# Side chains at the interface of a minibinder and a Pseudomonas monooxygenase

The binder covers a helical stretch and a neighbouring strand on its target, an antibiotic biosynthesis monooxygenase from Pseudomonas. Plausible as they may be, all structures and binding effects here are computed predictions, not measurements.

Target sequence: MIDVVVEIACQPGRRQQVLDAVLANQARVQAEVGCLAYRPLVDVAAGLPEQQQDGDGLVVLEQWQSLKHRQAHLASPHMLDFQRDTGEWIQQVRLRVLASP

Starting minibinder, 84 residues: GRYFSPDEDFYLLILGFTFVDKNGKEYIFQFYAPIPDEEYSDEVVQEVKDELKDELFRNIEKRKVELPDDYEISEKTSLFSIKD

Predicted complex (target, then binder):
């Protein structure tokens, strides 16, 4: 089982379009073989000094049965469409692939 | 391009590109391209990488990103085998 944290930094004024596209895919991704969780998230102002926030950013928290399942997800039709349709609205994609120690 | 299902054998090529525009703004992109198992070769991988770099420049143009005259693009490649 692996956890993936995807951080997407959007072009100014484009976050809602990217978020709409991620949400439109959510049910399809959650139905994929090996998907345990797929959770699009945005920052909440918590008033913590160490908190990082990005008004142009969003995060997707993912859990997959294996790395193989996650990599197959990236090749799915809806994710290839997502990449093509949102590419002009995204500035950065950063990700961490994590497992329990 | 061809779509793949989790039930098919293929390789997934991932290219990450990093560059900085004229104003110091950093861009980090990732592109994904499946390669059918029966088409896999070092030559095909290189052809796909070249196509993804062309796609990067099309995106730079669409976004009207201003690159400095001496710009550099950092490229990272990952290749995964997806087999049943």
């Amino acid at each position: 089982m692996i956890d993936v944290v995807v951080e997407i930094a959007c072009q100014p004024g484009r976050r809602q379009q990217v978020l709409d596209a991620v949400l439109a895919n959510q049910a399809r991704v959650q139905a994929e073989v090996g998907c345990l969780a797929y959770r699009p998230l945005v920052d909440v102002a918590a008033g913590l000094p160490e908190q990082q926030q990005d008004g142009d950013g969003l995060v997707v928290l993912e859990q997959w049965q294996s790395l193989k399942h996650r990599q197959a997800h990236l090749a799915s039709p809806h994710m290839l469409d997502f990449q093509r349709d949102t590419g002009e609205w995204i500035q950065q994609v950063r990700l961490r692939v994590l497992a329990s120690p | 391009g061809r779509y793949f299902s989790p039930d098919e054998d293929f390789y997934l090529l991932i290219l990450g590109f990093t560059f900085v525009d004229k104003n110091g703004k950093e861009y980090i992109f990732q592109f994904y391209a499946p390669i059918p198992d029966e088409e896999y070769s070092d030559e095909v991988v290189q052809e796909v990488k070249d196509e993804l770099k062309d796609e990067l420049f099309r995106n730079i143009e669409k976004r009207k990103v201003e690159l400095p005259d001496d710009y550099e693009i950092s490229e990272k490649t990952s290749l995964f085998s997806i087999k049943d």

Each step mutates the best design so far, called the reference, and is compared with it. All mutations are in the binder.

## Step 1

If you try p.Ile28Glu + p.Ile82Val, what do you anticipate? A decline in predicted binding.

In the reference, binder Ile28 pairs backbone to backbone with target Gln91 and Val93, while binder Ile82 rests against target Lys68 and Gln71. The variant cannot be placed reliably. Glutamate may suit the paired strand poorly, but neither mutation is tested alone.

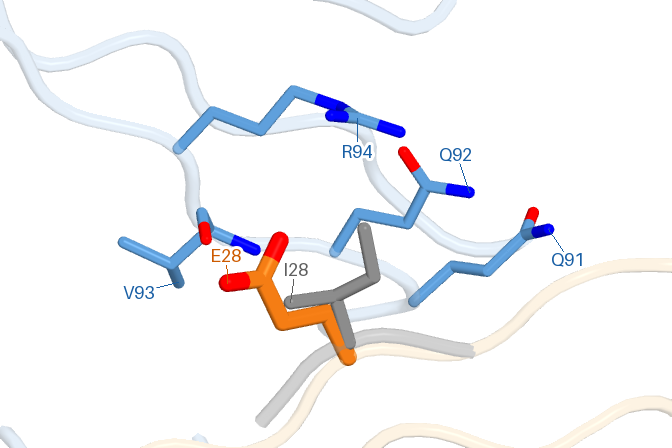
p.Ile28Glu overlaid on the reference pose, with the old side chain gray, the new one orange and target Gln91 to Arg94 blue. The close-ups each come from a single predicted structure, whose polar contacts are dashed; only those that persist from model to model count as bonds in the text.

## Step 2

What does p.Lys62Tyr do to affinity? It reduces predicted affinity.

Lys62, on the binder's helix, only grazes target Glu88, and the variant has no dependable pose. So slight a contact does not explain the decline.

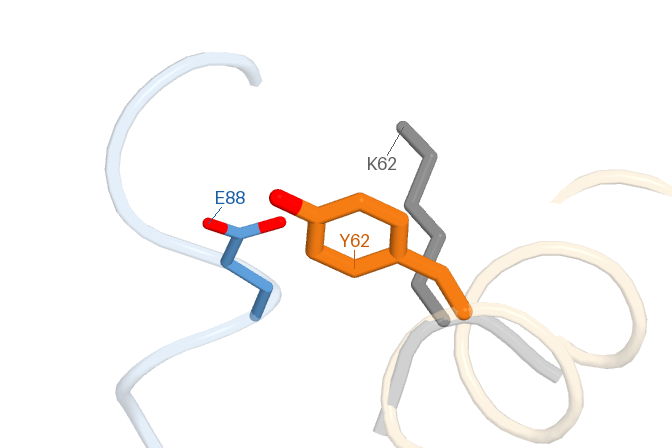
p.Lys62Tyr overlaid on the reference pose, beside target Glu88.

## Step 3

Can you tell whether p.Tyr3Met + p.Lys62Tyr improves affinity? Predicted affinity drops.

Binder loop residue Tyr3 lies against target Pro77 in the reference, but the variant's placement is uncertain. Since p.Lys62Tyr is unfavorable alone, methionine's part is unclear.

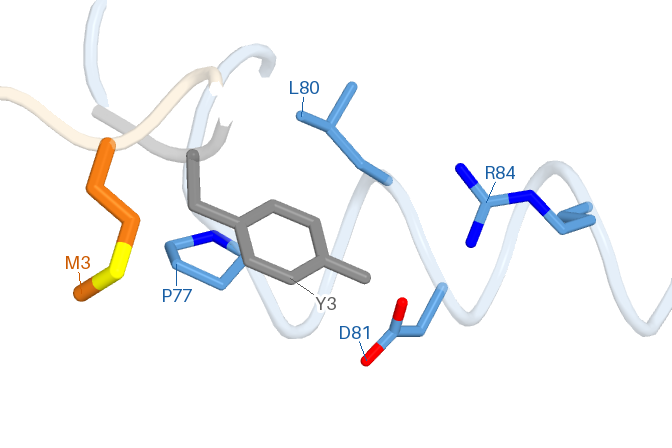
p.Tyr3Met with target Pro77, Leu80, Asp81 and Arg84.

## Step 4

What happens when p.Tyr32Trp is introduced? Predicted affinity rises sharply, and this variant becomes the reference.

Tyr32, on the binder's second strand, packs against target Leu74 and Gln83, and its backbone hydrogen-bonds to the latter. Tryptophan keeps these contacts, reaches target Met79 and adds a hydrogen bond to the Leu74 backbone. Its larger ring, which carries an NH donor, probably fills this site better.

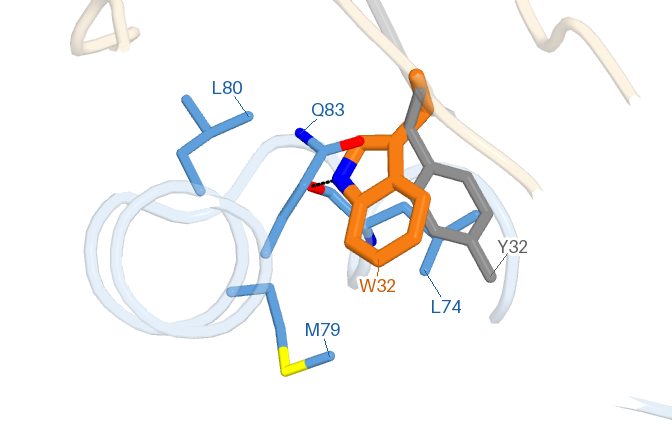
p.Tyr32Trp among target Leu74, Met79, Leu80 and Gln83.

## Step 5

How would you evaluate p.Ile28Met? It has no discernible effect on predicted affinity, so Ile28 stays.

Methionine preserves the pairing with target Gln91 and Val93 and the packing against Gln92 and Arg94. Binder Glu26 gains a hydrogen bond to target Gln92, without evident benefit.

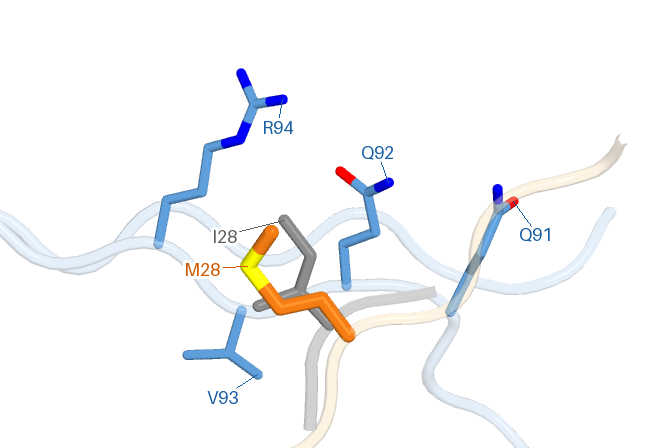
p.Ile28Met alongside target Gln91 to Arg94.

## Step 6

Might the p.Lys64Gly variant bind more poorly? No; it is predicted to bind better and becomes the reference.

Neither residue at this binder loop position holds a target contact, so contacts offer no explanation. Glycine may allow the loop a more comfortable turn.

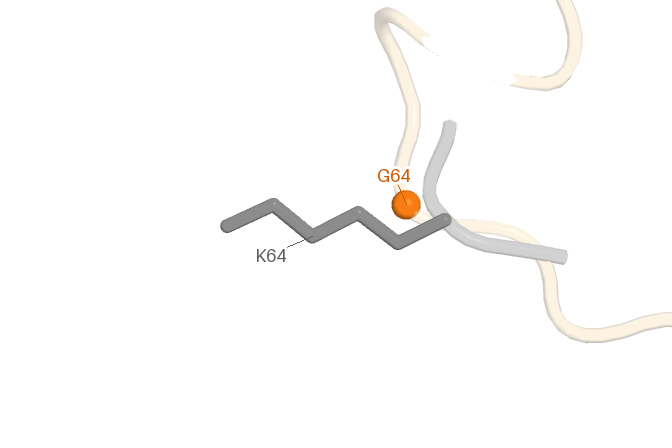
p.Lys64Gly, with no target residue near enough to draw.

## Step 7

What would you anticipate from p.Glu55Phe + p.Arg63Met? An improvement in predicted binding, and both mutations carry forward.

On the binder's helix, Glu55 merely brushes target Arg84, whereas Phe55 packs against target Gln83 and Arg84. Binder Met63 gives up arginine's hydrogen bonds to the backbone of target Gly87, Glu88 and Ile90, but still touches Glu88 and reaches Gln11. Added nonpolar packing may outweigh the lost bonds, though neither mutation can be credited alone.

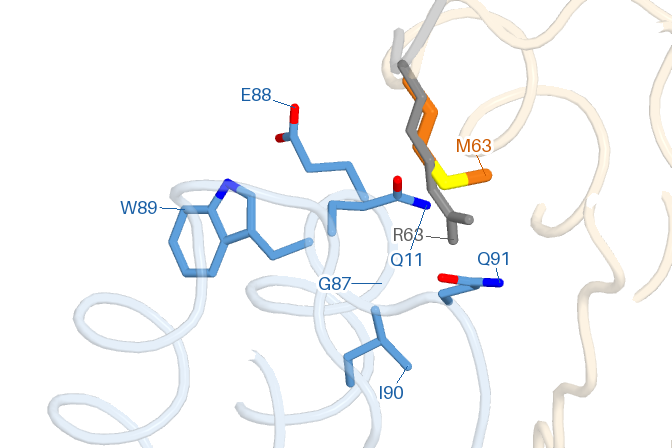
p.Arg63Met with target Gln11 and Gly87 to Gln91.

## Step 8

What does p.Leu12Phe + p.Glu26Ile do to affinity? It greatly reduces predicted affinity.

On the binder's first strand, Phe12 keeps leucine's contact with target Leu74 but loses Gln71. Binder Ile26 loses glutamate's backbone hydrogen bonds to target Gln91 and Gln92 and its salt bridge to Arg94. Binder Ile28 also unpairs from target Val93, suggesting a loosened strand, although either mutation could be responsible.

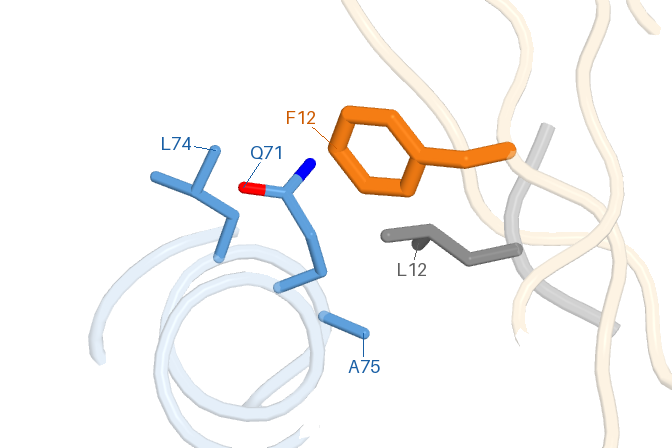
p.Leu12Phe near target Gln71, Leu74 and Ala75.

## Step 9

Can you say whether p.Tyr3Leu + p.Phe55Ile improves affinity? Predicted affinity is steady, and the reference stands.

Binder Leu3 still meets target Pro77, while binder Ile55 loses phenylalanine's packing against target Gln83 and Arg84. A regained contact between binder Phe29 and target Gln91 may compensate.

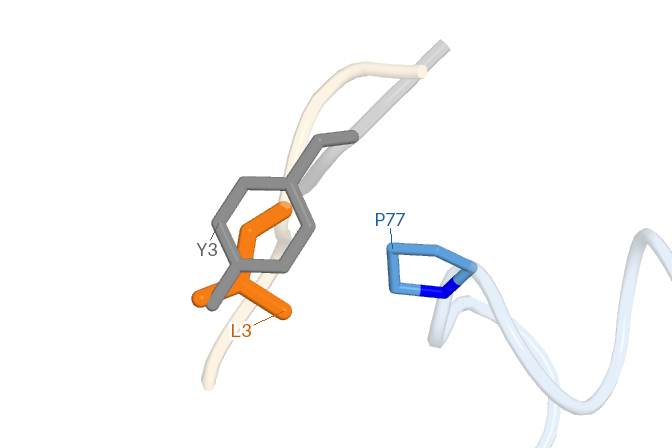
p.Tyr3Leu beside target Pro77.

## Step 10

What happens when p.Trp32Gln is introduced? Predicted affinity falls.

Glutamine retains the hydrogen bonds to target Leu74 and Gln83, yet no longer packs against Met79 or Gln83. This suggests that hydrogen bonding cannot replace tryptophan's bulk.

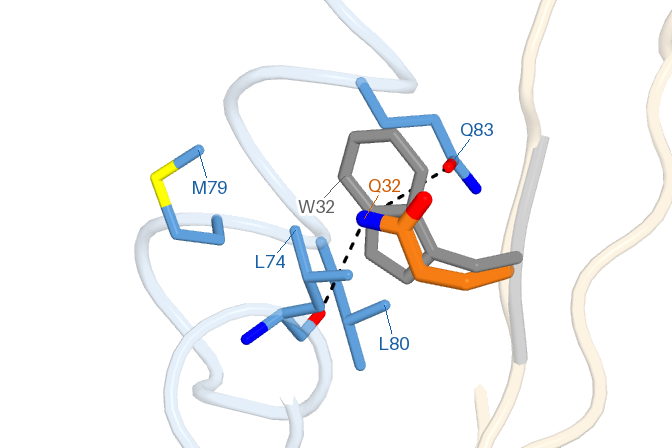
p.Trp32Gln among target Leu74, Met79, Leu80 and Gln83.

## Step 11

How would you assess p.Lys25His + p.Trp32Gln? Predicted affinity decreases steeply.

In the reference, binder Lys25 hydrogen-bonds to target Gln11 and touches Gln91, while binder Trp32 sits against the target's helical stretch. The variant finds no reliable pose. The drop exceeds that of p.Trp32Gln alone, so histidine probably adds harm, for reasons the contacts do not reveal.

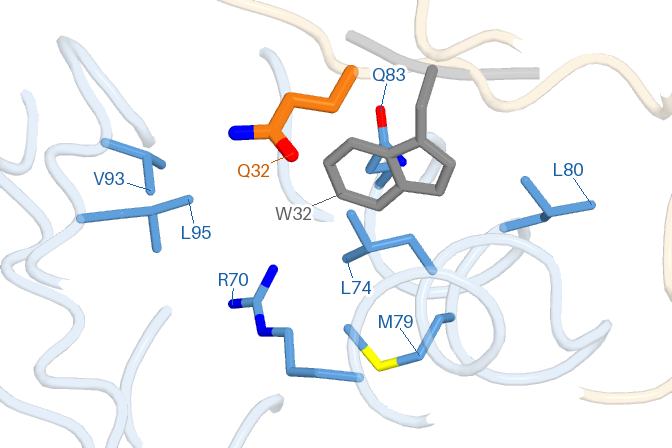
p.Trp32Gln with target residues including Leu74, Met79, Gln83 and Val93.

## Step 12

Might p.Phe4Val + p.Phe29Leu weaken binding? No; better binding is expected, and this variant becomes the reference.

Binder loop residue Val4 only skims target Ala75, which phenylalanine packs against. On the binder's second strand, Leu29 keeps target Ile90 and adds Gln91. Binder Tyr3 gains a hydrogen bond to target Asp81, while binder Glu26 loses its salt bridge to target Arg94. The smaller side chains may together let the surfaces settle better.

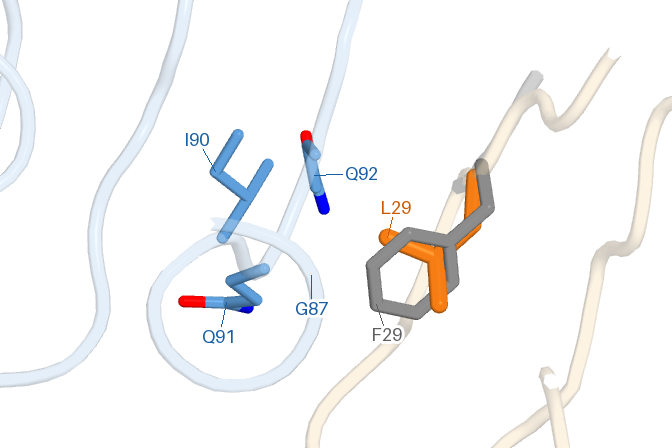
p.Phe29Leu near target Gly87, Ile90, Gln91 and Gln92.

## Step 13

If you try p.Leu12Ile + p.Lys62Gln, what do you anticipate? Essentially no change in predicted binding, so neither is kept.

Binder Ile12 retains target Gln71 and Leu74 and adds Ala75, and binder Gln62 still meets target Glu88. Binder Tyr3 loses target Pro77 and Asp81, so gains and losses may cancel.

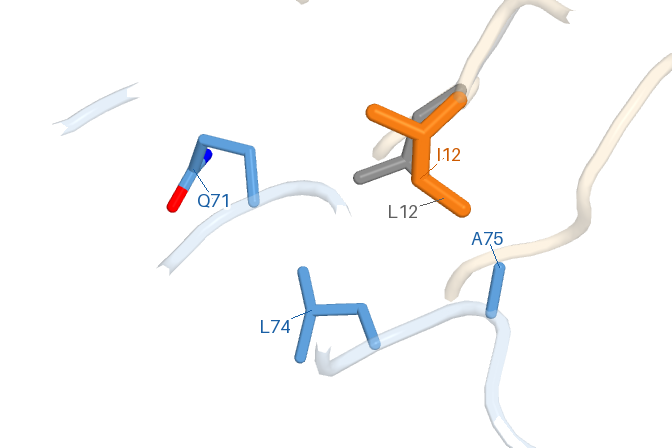
p.Leu12Ile near target Gln71, Leu74 and Ala75.

## Step 14

What does p.Tyr3Lys + p.Lys83Trp do to affinity? It leaves predicted affinity alone, and the reference stays.

Binder Lys3 loses tyrosine's contacts with target Pro77, Leu80 and Asp81. In the binder's tail, Trp83 trades a backbone hydrogen bond to target Lys68 for packing against Lys68, His69 and Ala72, perhaps offsetting that loss.

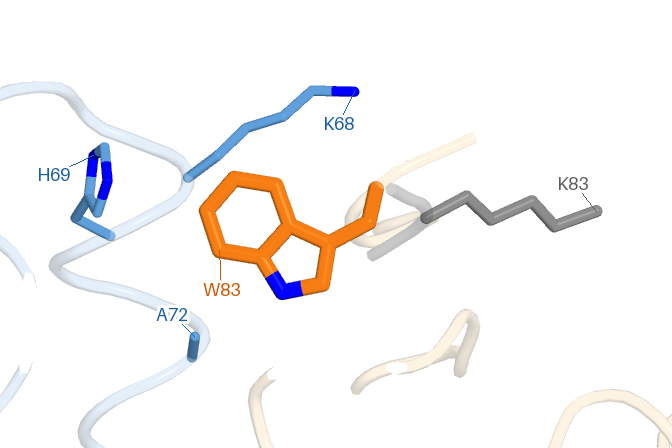
p.Lys83Trp beside target Lys68, His69 and Ala72.

## Step 15

Can you tell whether p.Lys25Leu improves affinity? Predicted affinity is steady, so Lys25 remains.

Leucine still touches target Gln91 but cannot make lysine's hydrogen bond to target Gln11, which therefore seems dispensable.

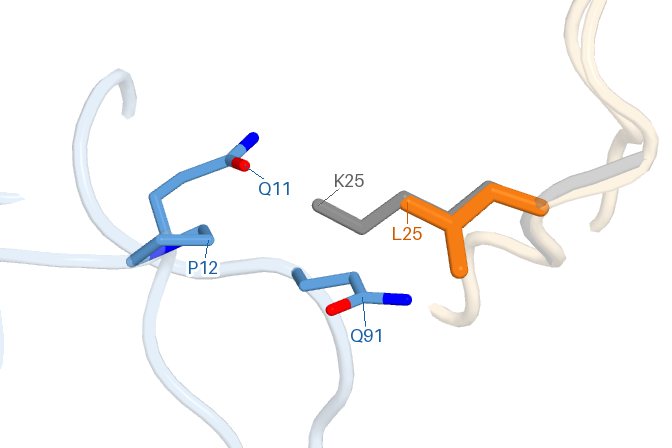
p.Lys25Leu with target Gln11, Pro12 and Gln91.

## Step 16

What happens when p.Leu29Thr + p.Asp84Arg is introduced? Predicted affinity holds steady, and neither carries forward.

Binder Thr29 makes only glancing contact with target Ile90 and Gln91, and binder Arg84 loses aspartate's salt bridge to target Lys68. The contacts do not explain why these losses are tolerated.

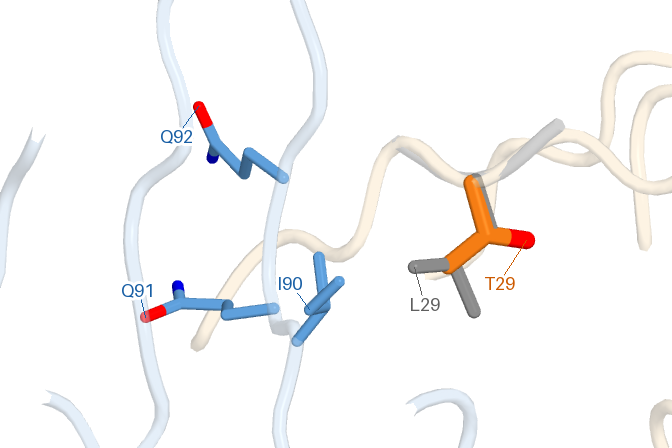
p.Leu29Thr beside target Ile90, Gln91 and Gln92.

## Step 17

How would you evaluate p.Glu26Asp + p.Phe55Asn? There is no discernible effect on predicted affinity, and the reference stands.

Binder Asp26 preserves the backbone hydrogen bonds to target Gln91 and Gln92. Binder Asn55 loses the packing against target Gln83 and Arg84, suggesting, with step 9, that phenylalanine is not essential there.

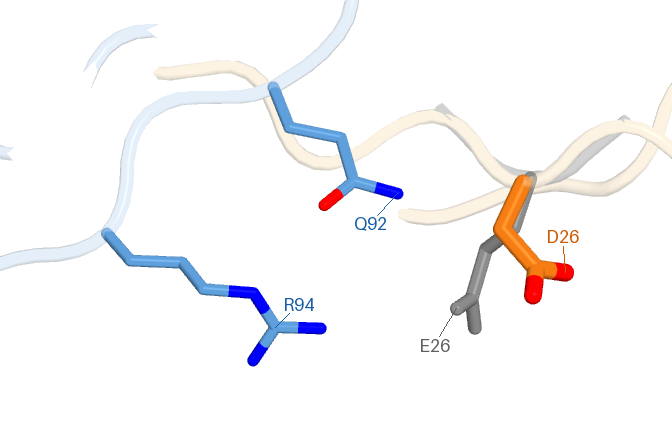
p.Glu26Asp near target Gln92 and Arg94.

## What this target wants from a binder

The best design comes from step 12 and is predicted to bind far better than the start. It carries p.Phe4Val + p.Phe29Leu + p.Tyr32Trp + p.Glu55Phe + p.Arg63Met + p.Lys64Gly.

Final sequence: GRYVSPDEDFYLLILGFTFVDKNGKEYILQFWAPIPDEEYSDEVVQEVKDELKDFLFRNIEKMGVELPDDYEISEKTSLFSIKD

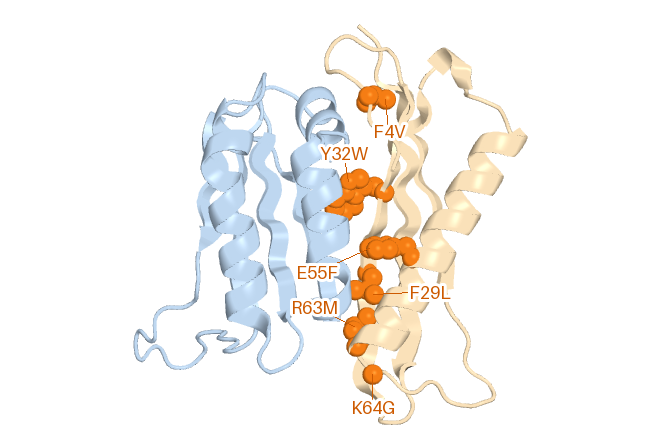
The final complex, with the target pale blue, the binder pale orange and side chains that differ from the start as orange spheres.

The predictions most clearly favor tryptophan at binder position 32, combining a hydrogen bond with broad packing against target Leu74, Met79 and Gln83. They also favor a binder strand paired along target Gln91 to Val93, with isoleucine or methionine at position 28 and glutamate or aspartate at 26.

Elsewhere in the binder, Gly64 helps without a steady target contact. Phe55 with Met63, and Val4 with Leu29, are favored as pairs, though positions 55 and 29 appear to tolerate polar replacements.

The predictions argue against binder Gln32 and Tyr62, and probably His25. Glu28 with Val82, and Phe12 with Ile26, are combinations to avoid, with the blame in each unresolved.